# Nanobody substitutions against a betaproteobacterial ATPase

The target is an ATPase with chaperone activity from Betaproteobacteria, possibly a single domain of it: MSESQSMPVPGSFLALYEHARHGPRVPMREIIERHEFCEDLAGMMREPARALLHEMGITESDVLERCHRGLLDPGSGLSRAEADWVVRRLAELLA

The starting nanobody, numbered sequentially along its chain: EVQLVESGGGVVQPGGSLRLSCVASRIDIEYHTMAWYRQTPGNQRDWLATISYTGRLYYADSVKGRFTVSRDNAKNTVYLQMNSLRPEDTALYYCRDATIDYWGQGTLVTVSS

Here is the predicted structure of the unmutated complex.
């Protein structure tokens, strides 16, 4: 079976795992699943973020800051590193 | 302008129930992550419950089993059903749209005899 044929994980996402000093090694399967979750979330946030830009008259920087604070809600299921990644990905999708 | 308006707060006896509502205006919250928080004077806002953009439900340990969060997309409204209320549940309760980091004004809940 070739699980390596799933959606490629970008280097920016892999970098979230490269400096772990303690604890068990994270399996690649889990990294792939987390990346797919984070990519889907960034894509879903595109429309709400654009609505804020247009309806509230605030800057893209302000919109991204709001989205970042919201991603840290305990119910979002994201680490801080993942939230940072999602916001960067959202910024790319808005460009 | 975007608004979140909480309602349903009031005075209730210990053991009682209240249902809080949060109505959103100028945004569609159907696929947003929506949350409830509460705050007592001199303290930070405490997270209570979240309904995620996929519909999953999460609860703080302090309210698990007593509080239920839900959403009615037709009314663009999120609810917090609070049962078995205790004096320590007395607080200002806030609705938050976590997807866009937007907060309502709060609704006061007082639990006393």
């Amino acid at each position: 079976m070739s699980e390596s044929q799933s959606m490629p994980v970008p280097g920016s996402f892999l970098a979230l795992y490269e400096h772990a000093r303690h604890g068990p090694r994270v399996p690649m399967r889990e990294i792939i699943e987390r990346h797919e979750f984070c990519e889907d979330l960034a894509g879903m946030m595109r429309e709400p973020a654009r609505a804020l830009l247009h309806e509230m008259g605030i800057t893209e920087s302000d919109v991204l800051e709001r989205c970042h604070r919201g991603l840290l809600d305990p119910g979002s299921g994201l680490s801080r590193a993942e939230a940072d990644w999602v916001v960067r990905r959202l910024a790319e999708l808005l460009a | 302008e975007v608004q979140l308006v909480e309602s349903g707060g009031g005075v209730v006896q210990p053991g009682g129930s209240l249902r809080l509502s949060c109505v959103a205006s100028r945004i569609d919250i159907e696929y947003h992550t929506m949350a409830w928080y509460r705050q007592t004077p001199g303290n930070q806002r405490d997270w209570l419950a979240t309904i995620s953009y996929t519909g999953r439900l999460y609860y703080a340990d302090s309210v698990k089993g007593r509080f239920t969060v839900s959403r009615d997309n037709a009314k663009n409204t999120v609810y917090l059903q609070m049962n078995s209320l205790r004096p320590e549940d007395t607080a200002l309760y806030y609705c938050r749209d976590a997807t866009i980091d937007y907060w309502g004004q709060g609704t006061l809940v007082t639990v006393s005899s």

All structures here are computer models, and every binding effect was predicted from them rather than measured.

## Step 1: Positions 26, 35 and 98

Changing the nanobody's arginine 26 to tyrosine, alanine 35 to serine and alanine 98 to glutamate was predicted to impair binding severely. Ala98, in CDR3, had rested against the target's Gly70 and Asp73, while the two CDR1 residues had only grazed the target. The variant had no reliable pose. Glutamate may have repelled Asp73, but no single substitution could be blamed.

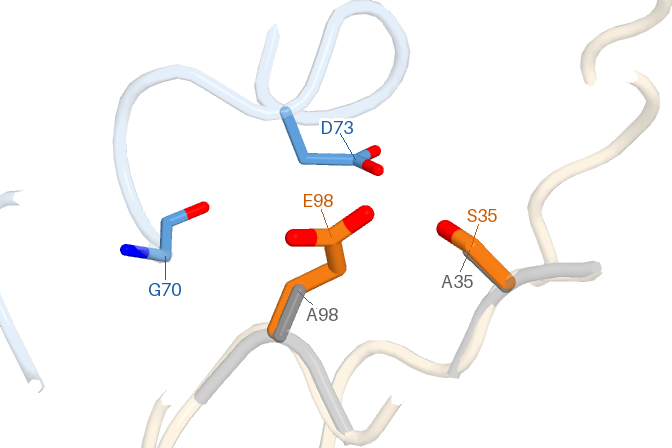
Alanine 98 to glutamate and alanine 35 to serine, overlaid on the earlier pose near Gly70 and Asp73, with old side chains gray, new ones orange and target residues blue. Here and below, any dashes link polar atoms that lie close in one sampled model; the discussion ignores those that don't recur across predictions.

## Step 2: Position 35

With alanine 35 to asparagine, the modelled interface deteriorated sharply. Ala35 had only brushed the target's Asp73, so its contacts explained little. This position usually lies partly buried in a nanobody, where a larger polar group may fit poorly.

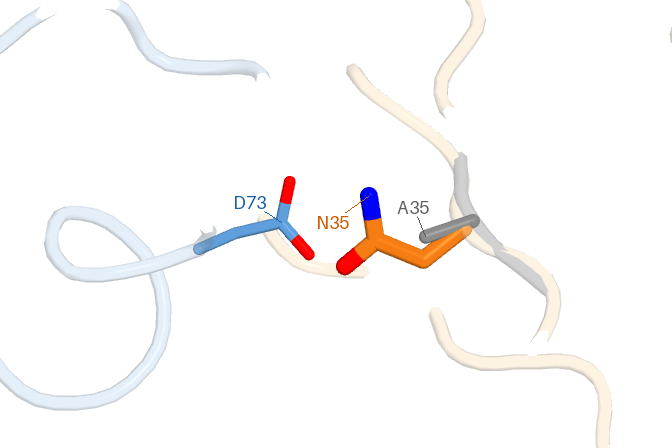
Alanine 35 to asparagine, overlaid on the earlier pose beside the target's Asp73.

## Step 3: Position 50

Threonine 50 to asparagine, in CDR2, was predicted to impair binding greatly. Thr50 had hydrogen-bonded to the target's Asp73 and packed against Gly75, and the variant could not be placed with confidence. Asparagine also forms hydrogen bonds, but its different reach and lack of a methyl group may have suited this spot less well.

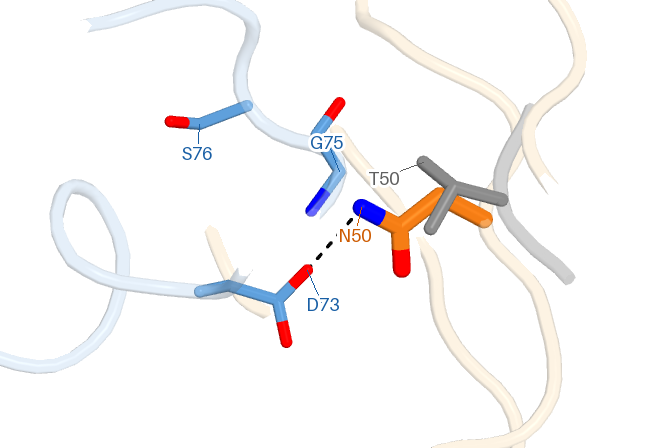
Threonine 50 to asparagine, with the target's Asp73, Gly75 and Ser76.

## Step 4: Positions 52, 100 and 101

The modelled interface deteriorated badly with serine 52 to lysine, isoleucine 100 to valine and aspartate 101 to asparagine. Ser52 had made little contact, but Ile100 had packed against the target's Pro48 and Leu52, and Asp101 had formed a salt bridge with its Arg69. No dependable pose emerged. Trimming a hydrophobic side chain and removing a paired charge were both plausible causes.

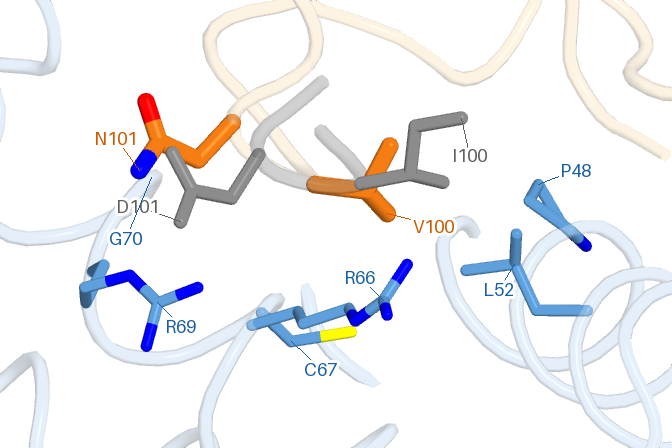
Aspartate 101 to asparagine and isoleucine 100 to valine, near the target's Pro48, Leu52, Arg66 and Arg69.

## Step 5: Position 53

Tyrosine 53 to leucine was predicted to impair binding. This CDR2 tyrosine had lain against the target's Phe37, Leu41 and Met44 while hydrogen-bonding to Asp40. The variant's placement was uncertain, but leucine offers neither a broad ring nor a hydroxyl, so hydrophobicity alone was probably insufficient.

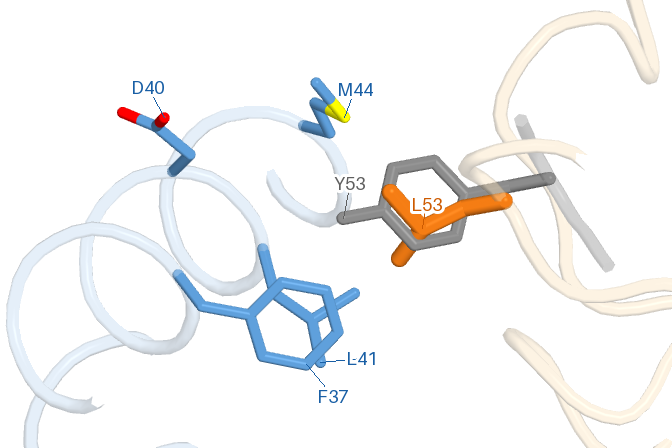
Tyrosine 53 to leucine, with the target's Phe37, Asp40, Leu41 and Met44.

## Step 6: Position 26

Arginine 26 to histidine left the modelled interface about as good as before. Both side chains only skimmed the target's Glu55, suggesting that little depended on this contact. The starting sequence remained the working design.

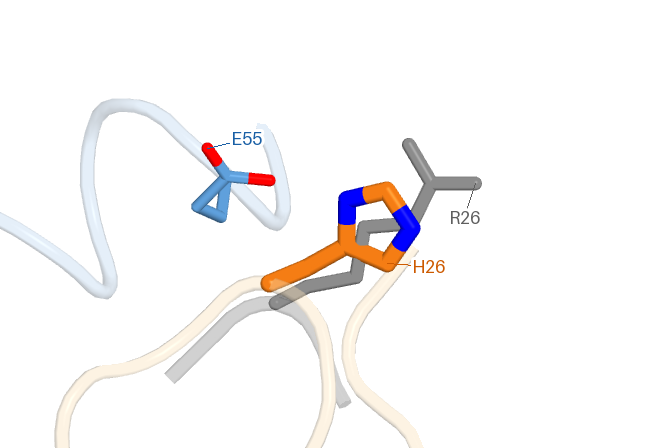
Arginine 26 to histidine, beside the target's Glu55.

## Step 7: Position 100

For isoleucine 100 to alanine, the prediction was greatly impaired binding. Isoleucine had covered the target's Pro48 and Leu52, and the variant found no convincing pose. A lone methyl group probably left too much of this hydrophobic patch unfilled.

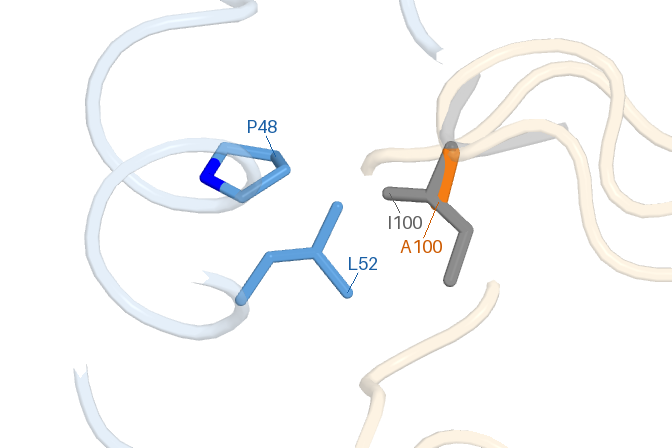
Isoleucine 100 to alanine, overlaid on the earlier pose near the target's Pro48 and Leu52.

## Step 8: Position 33

The modelled interface improved with threonine 33 to leucine, in CDR1. Threonine had made only glancing contact with the target's Asp73 and Ser76, whereas leucine packed against Ser76. Its longer nonpolar side chain may have closed a small gap. This variant became the working design.

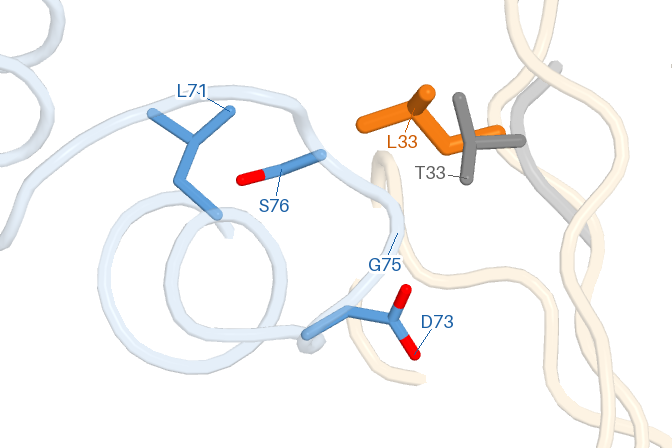
Threonine 33 to leucine, with the target's Leu71, Asp73, Gly75 and Ser76.

## Step 9: Position 100

Isoleucine 100 to phenylalanine was predicted to leave binding essentially unchanged. The ring kept isoleucine's contacts with the target's Pro48 and Leu52 and added Ala49, Val63 and Cys67, while the nanobody's Tyr102 gained packing too. However, the nanobody's His32 and Thr99 came away from Pro48, and its Ala98 from Gly70. Gains and losses may have cancelled, and the substitution was not kept.

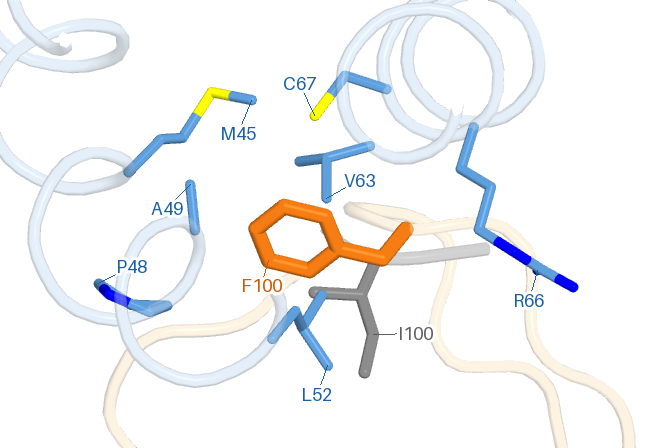
Isoleucine 100 to phenylalanine, among the target's Pro48, Ala49, Leu52, Val63 and Cys67.

## Step 10: Positions 31, 96 and 100

Together, tyrosine 31 to phenylalanine, arginine 96 to leucine and isoleucine 100 to valine made the modelled interface deteriorate steeply. Tyr31 had packed on the target's Met44, and Ile100 on Pro48 and Leu52. Arg96, in CDR3, had formed a salt bridge with the target's Asp73 and a hydrogen bond to the backbone of Arg69. Leucine's side chain can make neither, though without a trustworthy pose or separate tests its share of the damage was unclear.

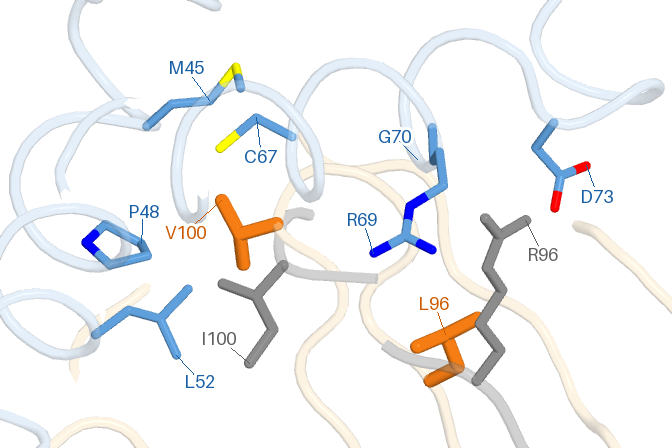
Isoleucine 100 to valine and arginine 96 to leucine, near the target's Pro48, Leu52, Arg69 and Asp73.

## Step 11: Position 99

Threonine 99 to serine was predicted to impair binding heavily. Thr99 had packed against the target's Met45 and Pro48, and the variant did not dock convincingly. Serine lacks threonine's methyl group, which may have mattered for packing or loop shape in this version of CDR3.

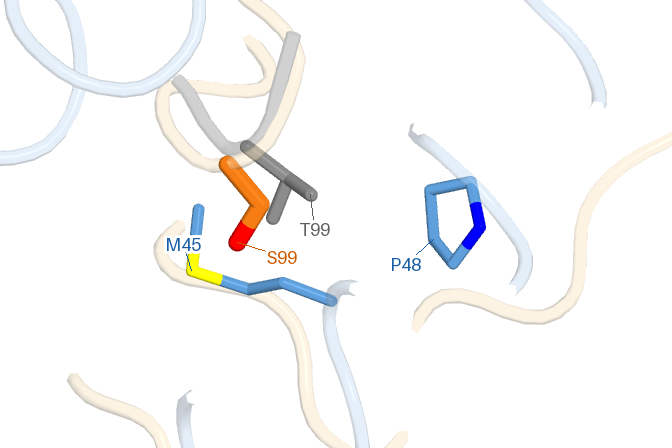
Threonine 99 to serine, with the target's Met45 and Pro48.

## Step 12: Position 26

Arginine 26 to lysine made no appreciable difference to predicted binding. In the working design, Arg26 had formed a salt bridge with the target's Glu55, which lysine hardly reached. That pairing apparently contributed little, and arginine stayed.

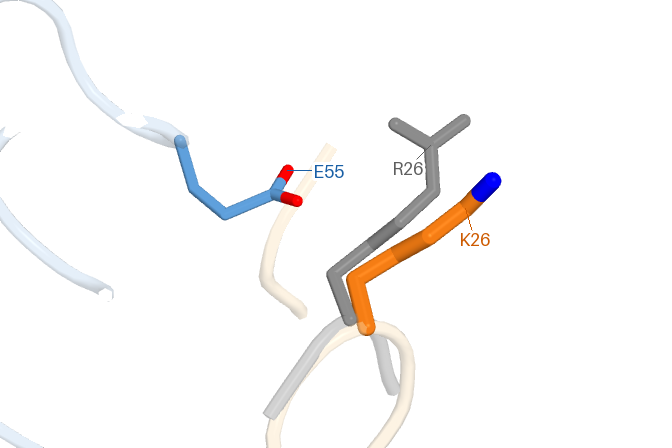
Arginine 26 to lysine, beside the target's Glu55.

## Step 13: Position 101

The modelled interface deteriorated drastically with aspartate 101 to leucine. Asp101 had packed against the target's Arg66 and Arg69, with a backbone hydrogen bond to the first and a salt bridge to the second. The variant had no settled pose. A nonpolar side chain was probably a poor partner for two positive charges.

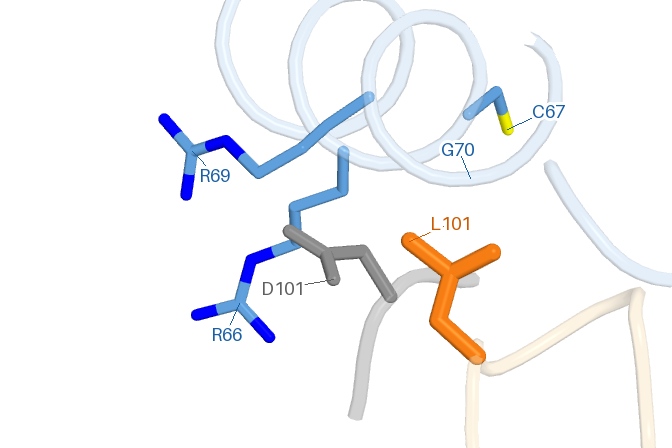
Aspartate 101 to leucine, near the target's Arg66, Cys67, Arg69 and Gly70.

## Step 14: Position 101

Aspartate 101 to serine was also predicted to impair binding severely, again without a reliable pose. Serine is polar but cannot replace the salt bridge to the target's Arg69. Taken with the leucine result, this suggested that the negative charge itself mattered.

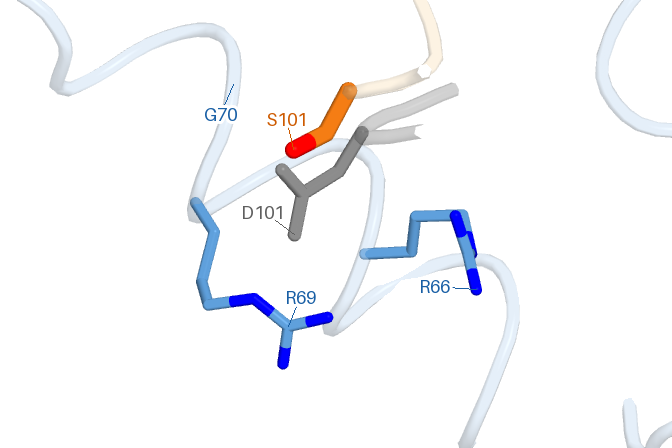
Aspartate 101 to serine, with the target's Arg66, Arg69 and Gly70.

## Step 15: Position 98

With alanine 98 to arginine, the modelled interface deteriorated. Alanine had sat against the target's Gly70 and Asp73, and the variant's position was uncertain. Arginine might pair with Asp73, but the nanobody's Arg96 already did, so a second long, positive side chain may have been hard to accommodate.

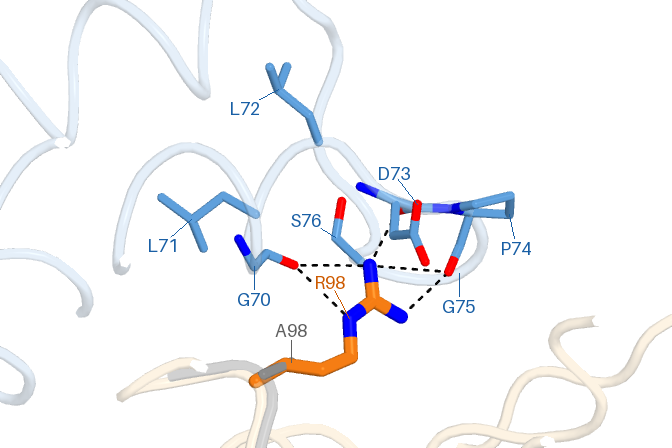
Alanine 98 to arginine, beside the target's stretch from Gly70 to Ser76.

## Step 16: Positions 98, 99 and 100

Alanine 98 to leucine, threonine 99 to serine and isoleucine 100 to phenylalanine were together predicted to improve binding greatly. Leu98 kept alanine's contacts with the target's Gly70 and Asp73 and extended to Gly75 and Ser76. Ser99 touched the target only lightly, while Phe100 packed against Met45, Pro48, Ala49, Leu52, Val63 and Cys67. Nearby, the nanobody's Thr50 switched its hydrogen bond from Asp73 to the Gly75 backbone, and its Trp47 shifted from Pro74 to Gly75.

Alone, Ser99 had been harmful and Phe100 neutral, and Leu98 was never tested separately. The gain therefore belonged to the combination, perhaps because a smaller middle residue let two larger hydrophobic neighbors settle in. All three entered the working design.

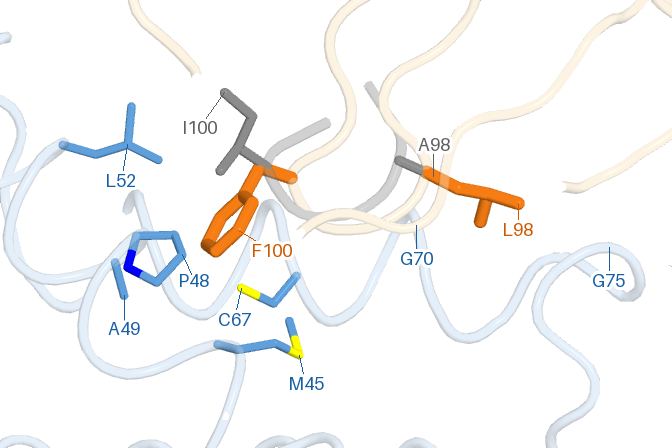
Isoleucine 100 to phenylalanine and alanine 98 to leucine, with the target's Met45, Pro48, Leu52, Cys67, Gly70 and Gly75.

## Step 17: Position 100

Phenylalanine 100 to glutamine caused a large deterioration in the modelled interface. The ring had occupied a hydrophobic pocket lined by the target's Met45, Leu52, Val63 and their neighbors, and no credible pose emerged without it. Glutamine has length, but its amide would probably lack hydrogen-bonding partners there.

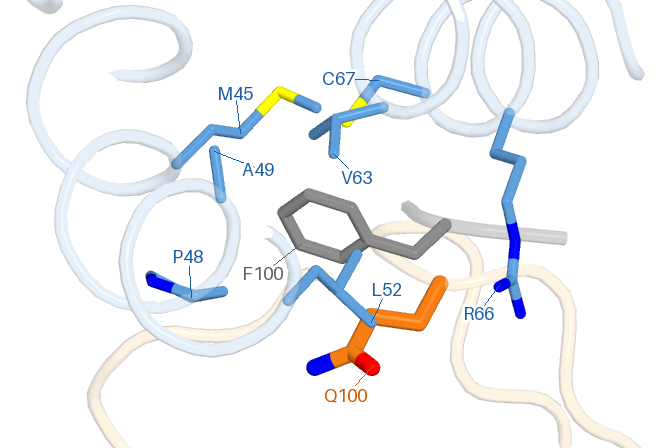
Phenylalanine 100 to glutamine, among the target's Met45, Pro48, Leu52, Val63 and Cys67.

## Step 18: Position 56

Predicted binding held steady with arginine 56 to glutamine, in CDR2. Arginine had leaned on the target's Phe37, which glutamine merely grazed. That contact seemed dispensable, but with nothing gained the working design kept Arg56.

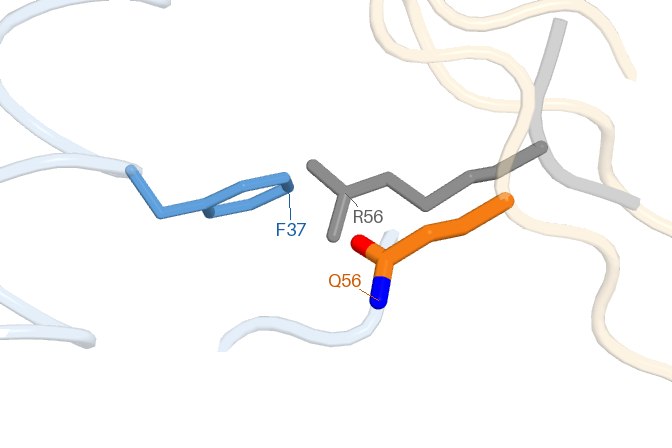
Arginine 56 to glutamine, beside the target's Phe37.

## Step 19: Position 52

Serine 52 to tyrosine, in CDR2, was predicted to improve binding. Serine had made no consistent contact, whereas tyrosine packed against the target's Phe37 and Ser76 and hydrogen-bonded to the Ser76 backbone. The nanobody's Leu33 lost its own contact with Ser76, and its Arg26 gained one with Met56. A long aromatic side chain with a polar tip apparently bridged space that serine could not, and the substitution was kept.

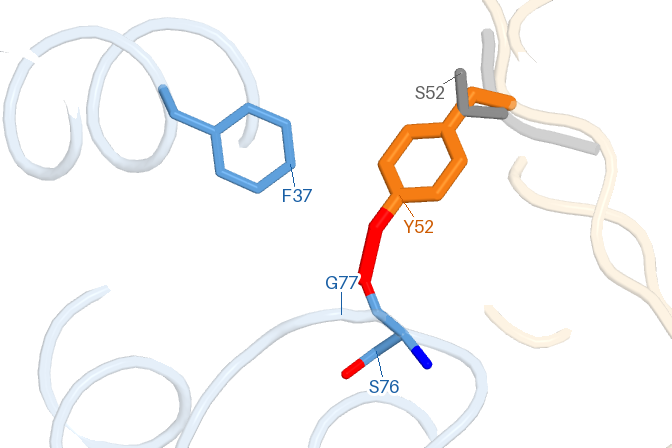
Serine 52 to tyrosine, with the target's Phe37, Ser76 and Gly77.

## What this target wants from a binder

The best design carried Leu33, Tyr52, Leu98, Ser99 and Phe100. Its interface was modelled with confidence, and it was predicted to bind far better than the starting nanobody.

Its sequence: EVQLVESGGGVVQPGGSLRLSCVASRIDIEYHLMAWYRQTPGNQRDWLATIYYTGRLYYADSVKGRFTVSRDNAKNTVYLQMNSLRPEDTALYYCRDLSFDYWGQGTLVTVSS

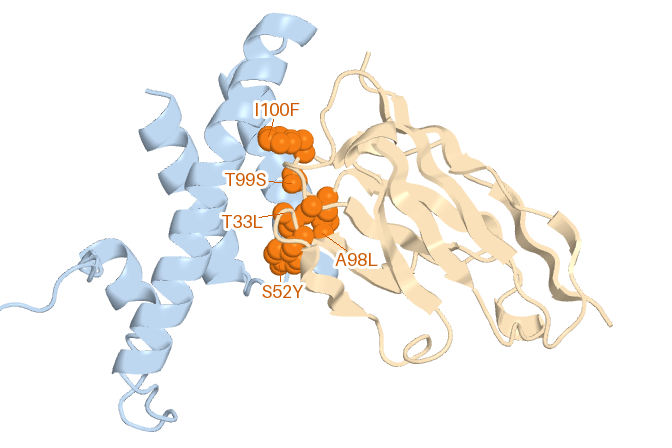
The final complex, with the target pale blue, the nanobody pale orange and the side chains that differ from the start as orange spheres.

In CDR3, the predictions favored a large hydrophobic residue at position 100, in the pocket between the target's Met45, Pro48, Leu52 and Val63. Phenylalanine paid off when accompanied by Leu98 and Ser99. On either side, the favored designs kept two salt bridges: the nanobody's Asp101 with the target's Arg69, and its Arg96 with the target's Asp73, though Arg96 was never changed alone.

In CDR2, they favored tyrosines at 52 and 53, combining ring packing on the target's Phe37, Leu41 and Met44 with hydrogen bonds to Ser76 and Asp40. The nanobody's Tyr37, Trp47 and Thr50 held the target's loop around Asp73 and Gly75. Leucine at 33 helped when introduced, although its contact did not persist, and positions 26 and 56 tolerated the single substitutions tried.

The predictions argued against small or polar side chains at 100, uncharged ones at 101, arginine and possibly glutamate at 98, asparagine at 35 or 50, leucine at 53, and serine at 99 without its accompanying substitutions.